Student: What surface does this 85-residue minibinder cover on its target, NADH dehydrogenase from Aeromonadales?

The target sequence is: MANKRERILNAAEHLIAHRGFQGVSMQLVAQEAEVATGTIYRYFRDKESLLRCVHEERLQEASLALLKGVDTHNPCFEQFRVLWQNCLHYLLGNADCLLYRVQYEASPLFSREEEERMDERYFKPVFEFFEQGREAGLFRDLPAPLLGFLALENLMLLTQKHARGCLQLNEAIFDELMNAAWNAILKH

The starting binder is: MIFWVRLDVEGIIARYRTEVDKKTGEVDEEDLEKIRKYMKNVKAKPGPIEVELDGEEDEETKKLAEKIKKQVEEAQKEGVEEAKQ

In silico complex, binder last:
């Protein structure tokens, strides 16, 4: 039903990650998605609208994965463990995430204001988890985005290096990394 | 030829771009290895697999999709088995 649309989105994301924003054209996306060039324009008006849609849908997908089974109003180690493991699990299954993110941030679509809107729309519950832990005196007195960076965002580079064979990771190392991330955000 | 494959592993979706030989239906080994490694790392049981099709595909494409699905199923099982070692 919407499988052509999804193939187009997948192709566009892949091409951004590997060729950058300037290296992507509607014709190249059509080729990668194995659809006729005219077919793309039935779904997306132009390159900019396609790439904005890719960005938002992948943020929504990431948000749903991270929050699966998480009670964001109960900051504690058990809820942090679920959130961290969801994040790791998502990133292990979506290895192009960092490559895509770097290219998006280098594109004309990126701005600080747009990113703040995206965070509010898609990751507000994640920020609430960290903010509530900070307010309760459980976490360091840092802004929630920095707590999230210390605990979660470094996983994007870690999993990318792991996928490329640059790091050898296993379950025991993942457990140590999770505990290190927890300890990094705790108030002393 | 490129087929996108969705794996639903314990409620988390992983997406894989697979290069497939049109004549043999064989998925590129590097793509299967990524799936094995993922399953080994997450230590989860194999989950449902969907080869993303339009729903308007001819019989040859449906047969390719089934061959791809079987190869991905085997890669999932192999990754889980590697995790036990």
């Amino acid at each position: 039903m919407a499988n052509k649309r999804e193939r187009i989105l997948n192709a566009a994301e892949h091409l951004i990650a590997h060729r950058g924003f300037q290296g992507v054209s509607m014709q190249l996306v059509a080729q990668e998605a194995e659809v006729a060039t005219g077919t793309i324009y039935r779904y997306f008006r132009d390159k900019e609208s396609l790439l904005r849609c890719v960005h938002e849908e992948r943020l929504q997908e990431a948000s749903l994965a991270l929050l699966k089974g998480v009670d964001t109003h109960n900051p504690c180690f058990e809820q942090f463990r679920v959130l961290w493991q969801n994040c790791l699990h998502y990133l292990l299954g979506n290895a192009d995430c960092l490559l895509y993110r770097v290219q998006y941030e280098a594109s004309p679509l990126f701005s600080r204001e747009e990113e703040e809107r995206m965070d509010e729309r898609y990751f507000k519950p994640v920020f609430e988890f960290f903010e509530q832990g900070r307010e309760a005196g459980l976490f360091r007195d840092l802004p929630a985005p920095l707590l999230g960076f210390l605990a979660l965002e470094n996983l994007m580079l870690l999993t990318q290096k792991h996928a490329r064979g640059c790091l050898q990771l296993n379950e025991a190392i993942f457990d140590e990394l999770m505990n290190a991330a927890w300890n990094a955000i705790l108030k002393h | 030829m490129i087929f996108w494959v969705r794996l639903d592993v314990e409620g988390i979706i992983a997406r894989y771009r697979t290069e497939v030989d049109k004549k043999t239906g064989e998925v590129d080994e590097e793509d299967l290895e990524k799936i094995r490694k993922y399953m080994k790392n997450v230590k989860a049981k194999p989950g449902p697999i969907e080869v993303e099709l339009d729903g308007e595909e001819d019989e040859e494409t449906k047969k390719l999709a089934e061959k791809i699905k079987k190869q991905v199923e085997e890669a999932q099982k192999e990754g889980v088995e590697e995790a036990k070692q």

Tutor: It covers a mostly helical surface that mixes charged side chains with histidines and hydrophobic patches. All structures and binding effects here are computed predictions, not laboratory measurements. Each trial alters the best design so far, called the parent sequence.

Student: What does R17F+K37R do?

Tutor: Binder R17 hydrogen-bonds to target H14 and forms a salt bridge with E32, while binder K37 contacts target H162. The calculation strongly disfavors the pair and finds no reliable pose. Phenylalanine cannot keep arginine's polar bonds, which may contribute.

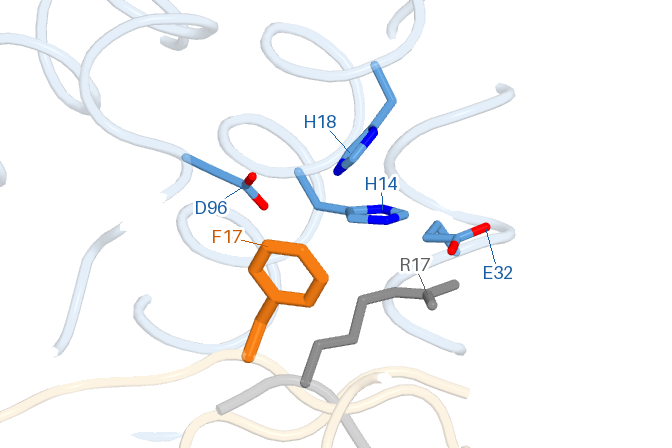
R17F is shown near target H14, H18 and E32, with the old side chain gray, the new one orange and target residues blue. Throughout, dashed lines are the polar contacts of just the one model drawn; the text follows the consensus of the predictions, so the two can differ.

Student: And I2Q+L53V?

Tutor: I2 and L53 make backbone hydrogen bonds to target E34 and N3, respectively. This variant is far less likely to bind, by the model, and its placement is uncertain. Backbone contacts alone don't explain that.

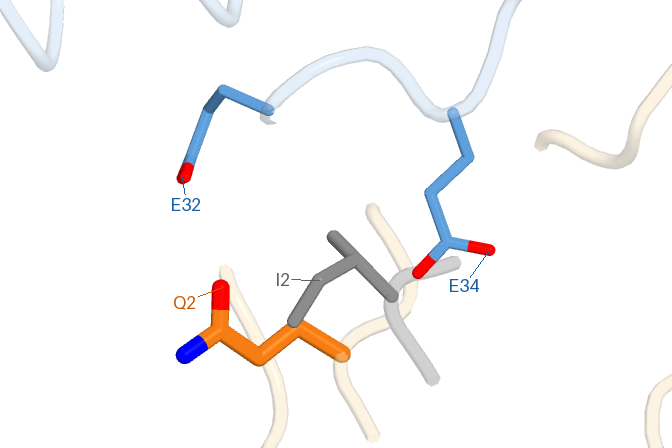
I2Q appears beside target E32 and E34.

Student: What about V42Y+G55Y?

Tutor: V42, in the binder's first helix, rests against target H89 and L92; binder G55 has no lasting contact. The swaps are heavily disfavored, with no dependable complex predicted. Tyrosine may crowd position 42, or the loop may need glycine's flexibility.

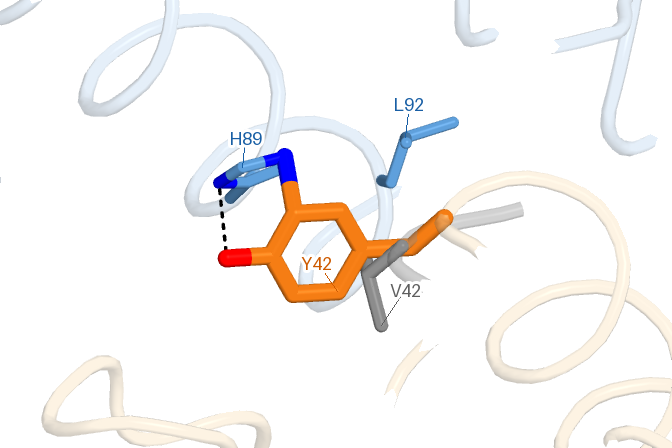
V42Y is drawn with target H89 and L92.

Student: How does R15M+L53K fare?

Tutor: R15, on the second strand, pairs with target E61 near R58, and binder L53 bonds to target N3. By the model, binding is much less likely, and no clear pose emerges. Losing the salt bridge is one plausible cause.

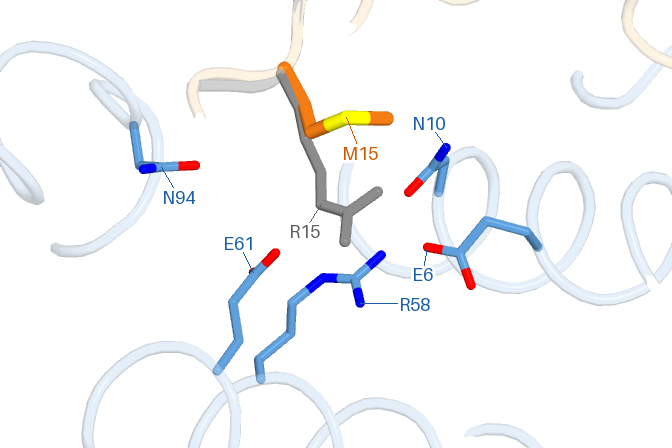
R15M is overlaid on the parent's pose near target R58 and E61.

Student: Suppose the trial is R17I+K37I?

Tutor: That replaces the side chains meeting target H14, E32 and H162. The calculation strongly disfavors it and cannot place the binder reliably. Losing arginine's bonds may again matter, though binder position 37 changes both times too.

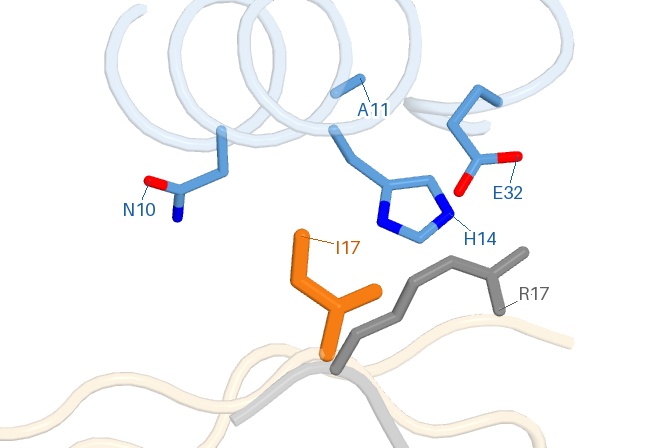
R17I is superimposed on the parent's pose beside target H14 and E32.

Student: What comes of I2N+I12Q?

Tutor: I2 bonds to target E34, and I12, on the binder's second strand, lies against target H89 and Y90. The variant is less likely to bind, by the model, and its pose is unresolved. Polar glutamine probably suits those rings less than isoleucine does.

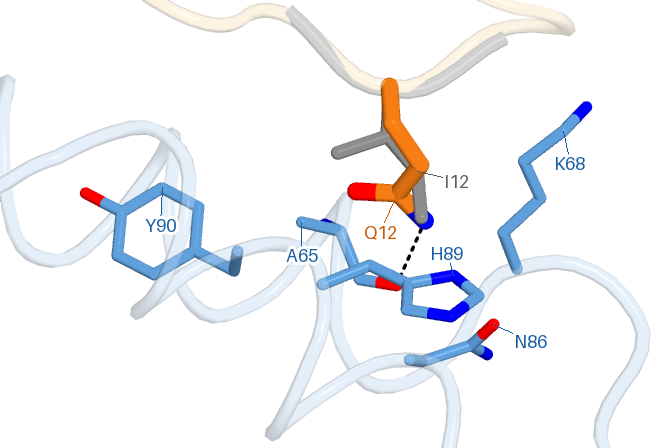
I12Q is shown among target A65, K68, N86, H89 and Y90.

Student: And W4Y+N41L?

Tutor: W4, on the first strand, touches target N10 and H14. Binder N41, in the helix, touches target L92 and hydrogen-bonds to H162. The calculation strongly favors this pair, which gives the new parent sequence. Y4 stays against target N10 and adds a hydrogen bond to E32, while L41 nestles among target L92, H162 and F174. A hydroxyl suits the carboxylate and leucine suits the largely nonpolar patch, so either swap or both may be responsible.

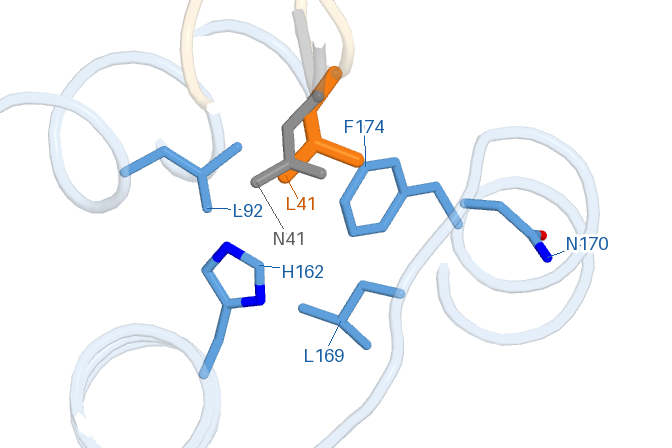
N41L appears with target L92, H162 and F174.

Student: What does F3V+V5L change?

Tutor: Neither first-strand residue holds a contact with the target. The variant is more likely to bind, by the model, and becomes the parent sequence. The new residues also stay off the interface, while binder E52 trades a backbone hydrogen bond to target R7 for packing. The contacts leave the gain unexplained; perhaps the strand sits better within the binder.

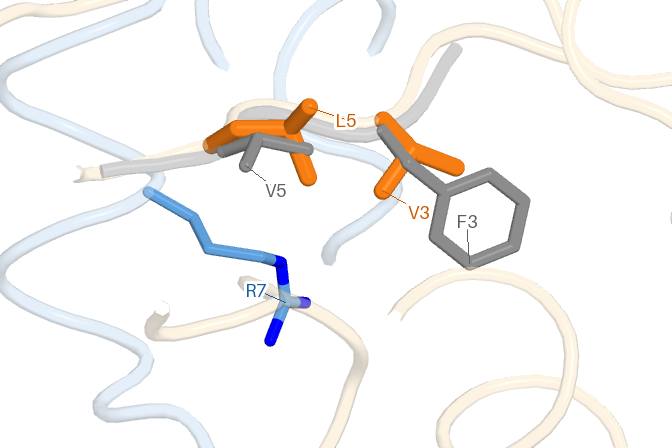
F3V+V5L is drawn with target R7.

Student: How about Y4W+V42P?

Tutor: Y4 touches target N10 and A11 and bonds to E32; binder V42 meets target H89. The pair is strongly disfavored and yields no trustworthy pose. Since the starting design accommodates W4, suspicion falls more on proline, which tends to disrupt helices.

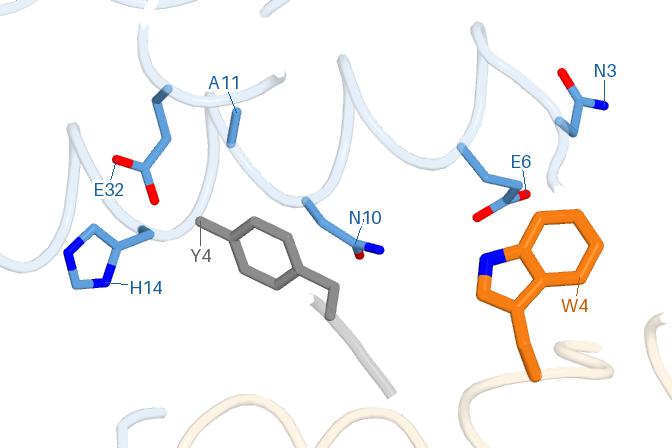
Y4W is laid onto the parent's pose near target N10, A11, H14 and E32.

Student: What happens with R17A+D54Y?

Tutor: R17 engages target H14 and E32, and binder loop residue D54 forms salt bridges with target K4 and R7. The calculation disfavors the change. A17 keeps only its packing against H14, and Y54 lies against target R7 and E34. The lost salt bridges may outweigh that packing.

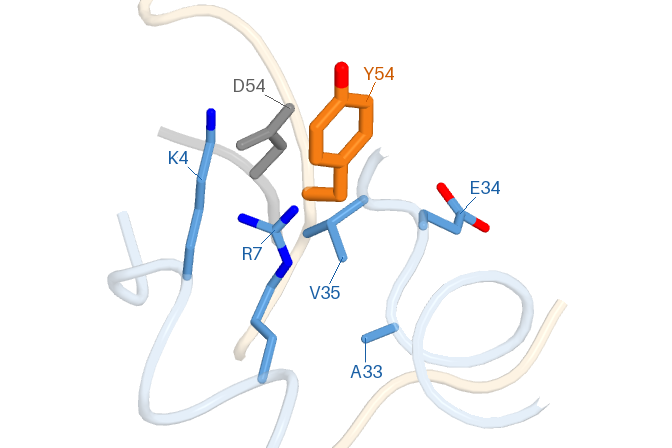
D54Y is shown beside target K4, R7 and E34.

Student: And V42W+V51A?

Tutor: V42 sits against target H89, while V51, on the binder's third strand, has no regular target partner. Binding is far less likely, by the model, with no settled pose. Position 42 may need a compact, helix-compatible residue, although it never changes alone.

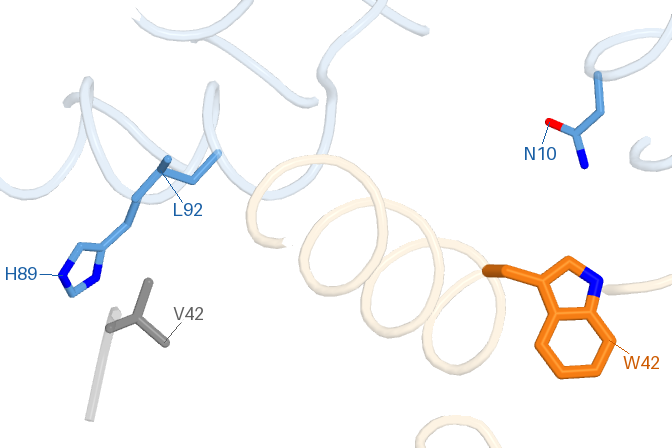
V42W is overlaid on the parent's pose by target H89 and L92.

Student: Where does E52L+D54P lead?

Tutor: E52 contacts target R7 and N10 but sits near the like-charged E6; binder D54 pairs with target K4 and R7. This variant is favored by the calculation and becomes the parent sequence. L52 rests on target E6 and makes a backbone hydrogen bond to R7, P54 meets target R7 and E34, and binder E56 now pairs with K4. Relieving repulsion and stiffening the loop could both help.

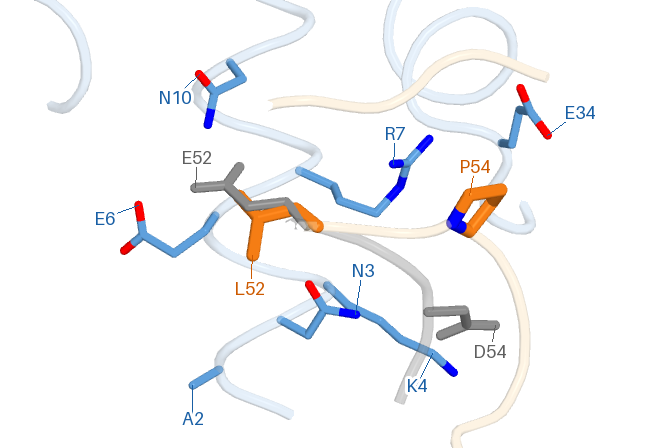
E52L+D54P appears with target K4, E6, R7, N10 and E34.

Student: What about Y4R+R6A?

Tutor: Y4 lies against target R7, N10 and A11 and bonds to E32, whereas binder R6 only grazes target E61. The model makes this variant much less likely to bind. R4 forms a salt bridge with E32 but leaves R7, and binder I2 loses its backbone bonds to target R7 and E34. The first strand may be seated less well.

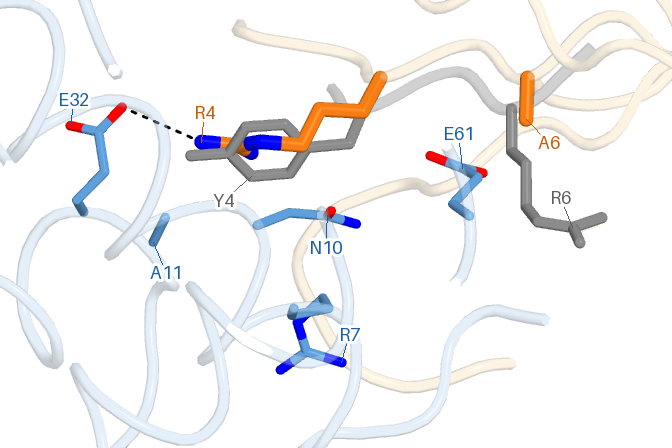
Y4R+R6A is drawn with target R7, N10, A11, E32 and E61.

Student: How does E10F+I12L do?

Tutor: E10, in a loop, makes a backbone hydrogen bond to target K68; binder I12 fits among target A65, K68, N86, H89 and Y90. The calculation heavily disfavors the pair. F10 merely brushes K68, and L12 retains only H89. Isoleucine's branching may matter as well as its hydrophobicity, though the lost hydrogen bond could share the blame.

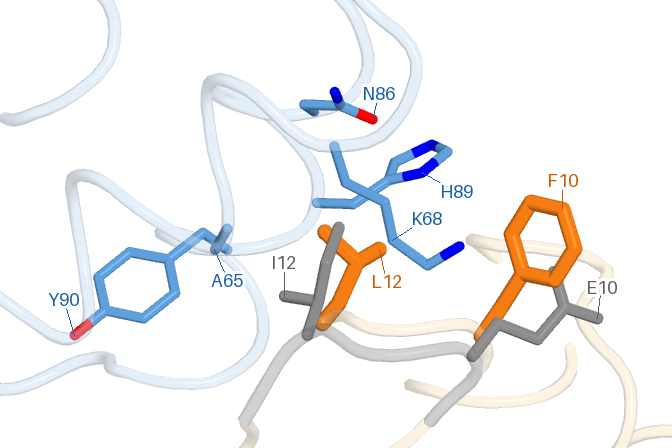
E10F+I12L is shown among target A65, K68, N86, H89 and Y90.

Student: And Y4S+I13H?

Tutor: Y4 spans target R7, N10, A11 and E32, while binder I13 touches target E61 and bonds through its backbone to N94. The result is less likely to bind, by the model. H13 keeps both contacts and adds a hydrogen bond to E61, but S4 hardly reaches N10, and binder I2 and L52 lose backbone bonds. Serine is probably too small to replace the ring.

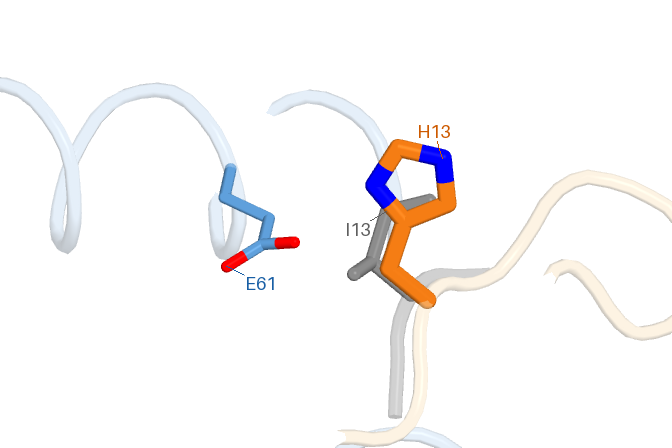
I13H appears next to target E61.

Student: What does E10N+K43N do?

Tutor: These loop residues make a backbone bond to target K68 and a salt bridge with target E171, respectively. The variant is about as likely to bind, by the model, so the parent sequence stays. The backbone bond survives and the salt bridge disappears, suggesting that this bridge adds little.

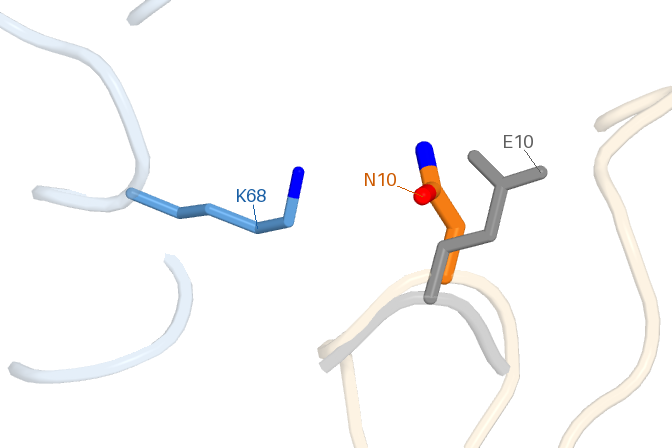
E10N is drawn beside target K68.

Student: What follows from Y38D+L52Q?

Tutor: Y38, in the helix, covers target L92 and G93, and binder L52 meets target E6 and R7. The swaps are strongly disfavored by the calculation. D38 keeps L92 and bonds to target H162 but leaves G93; Q52 exchanges E6 for target A2 and N10. The new hydrogen bonds apparently fail to repay the lost nonpolar packing.

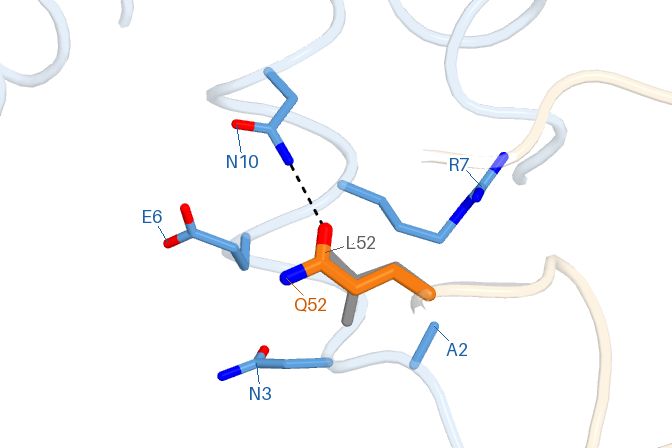
L52Q is shown with target A2, E6, R7 and N10.

Student: How about R15M+E57Y?

Tutor: R15 contacts target N10, R58, E61 and G93, while binder E57 only skims target N3. The calculation disfavors this pair. M15 retains just the backbone bond to G93, and Y57 finds no stable partner. As in the earlier R15M trial, losing arginine's polar contacts is a plausible cause.

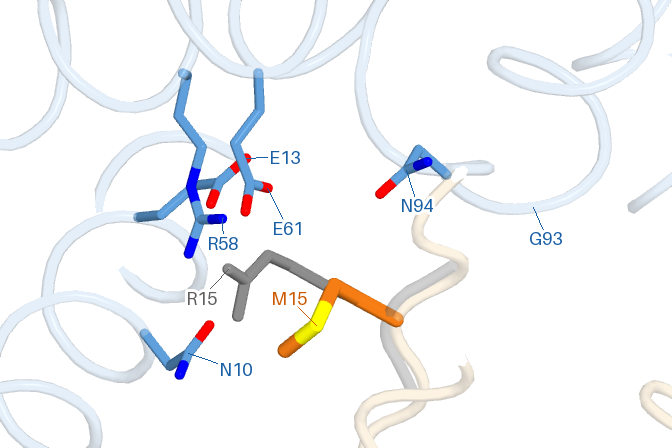
R15M appears among target N10, R58, E61 and G93.

Student: Which design comes out best overall?

Tutor: The one carrying F3V+W4Y+V5L+N41L+E52L+D54P, which is far more likely to bind than the start, by the model, and has a confidently predicted interface.

Its sequence is: MIVYLRLDVEGIIARYRTEVDKKTGEVDEEDLEKIRKYMKLVKAKPGPIEVLLPGEEDEETKKLAEKIKKQVEEAQKEGVEEAKQ

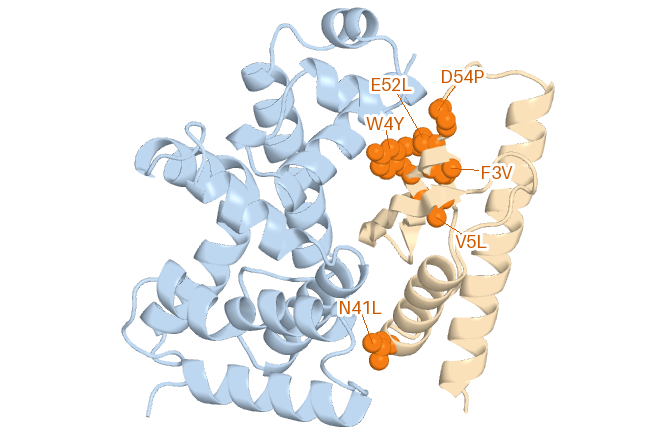
The whole final complex shows the target in pale blue, the binder in pale orange and side chains that differ from the start as orange spheres.

Student: So what does this target want from a binder?

Tutor: The swaps come in pairs, so single-position preferences are inferences. The predictions favor tyrosine at binder position 4, lying along target R7, N10 and A11 while bonding to E32, and isoleucine at 12, against target H89 and Y90. They favor arginines at 15 and 17, facing target E61 and E32. In the binder's helix, they favor aromatic Y38, nonpolar L41 and compact V42 over target H89, L92, G93, H162 and F174. Near target E6 and R7, they prefer leucine at 52 with proline at 54 to two acidic residues.

The calculation tolerates losing the charge at binder position 43. It disfavors variants that remove either of those arginines, put a large ring or proline at 42, drop the ring at 4, reshape 12, or place polar side chains at 38 and 52 together, even when a new hydrogen bond or salt bridge appears.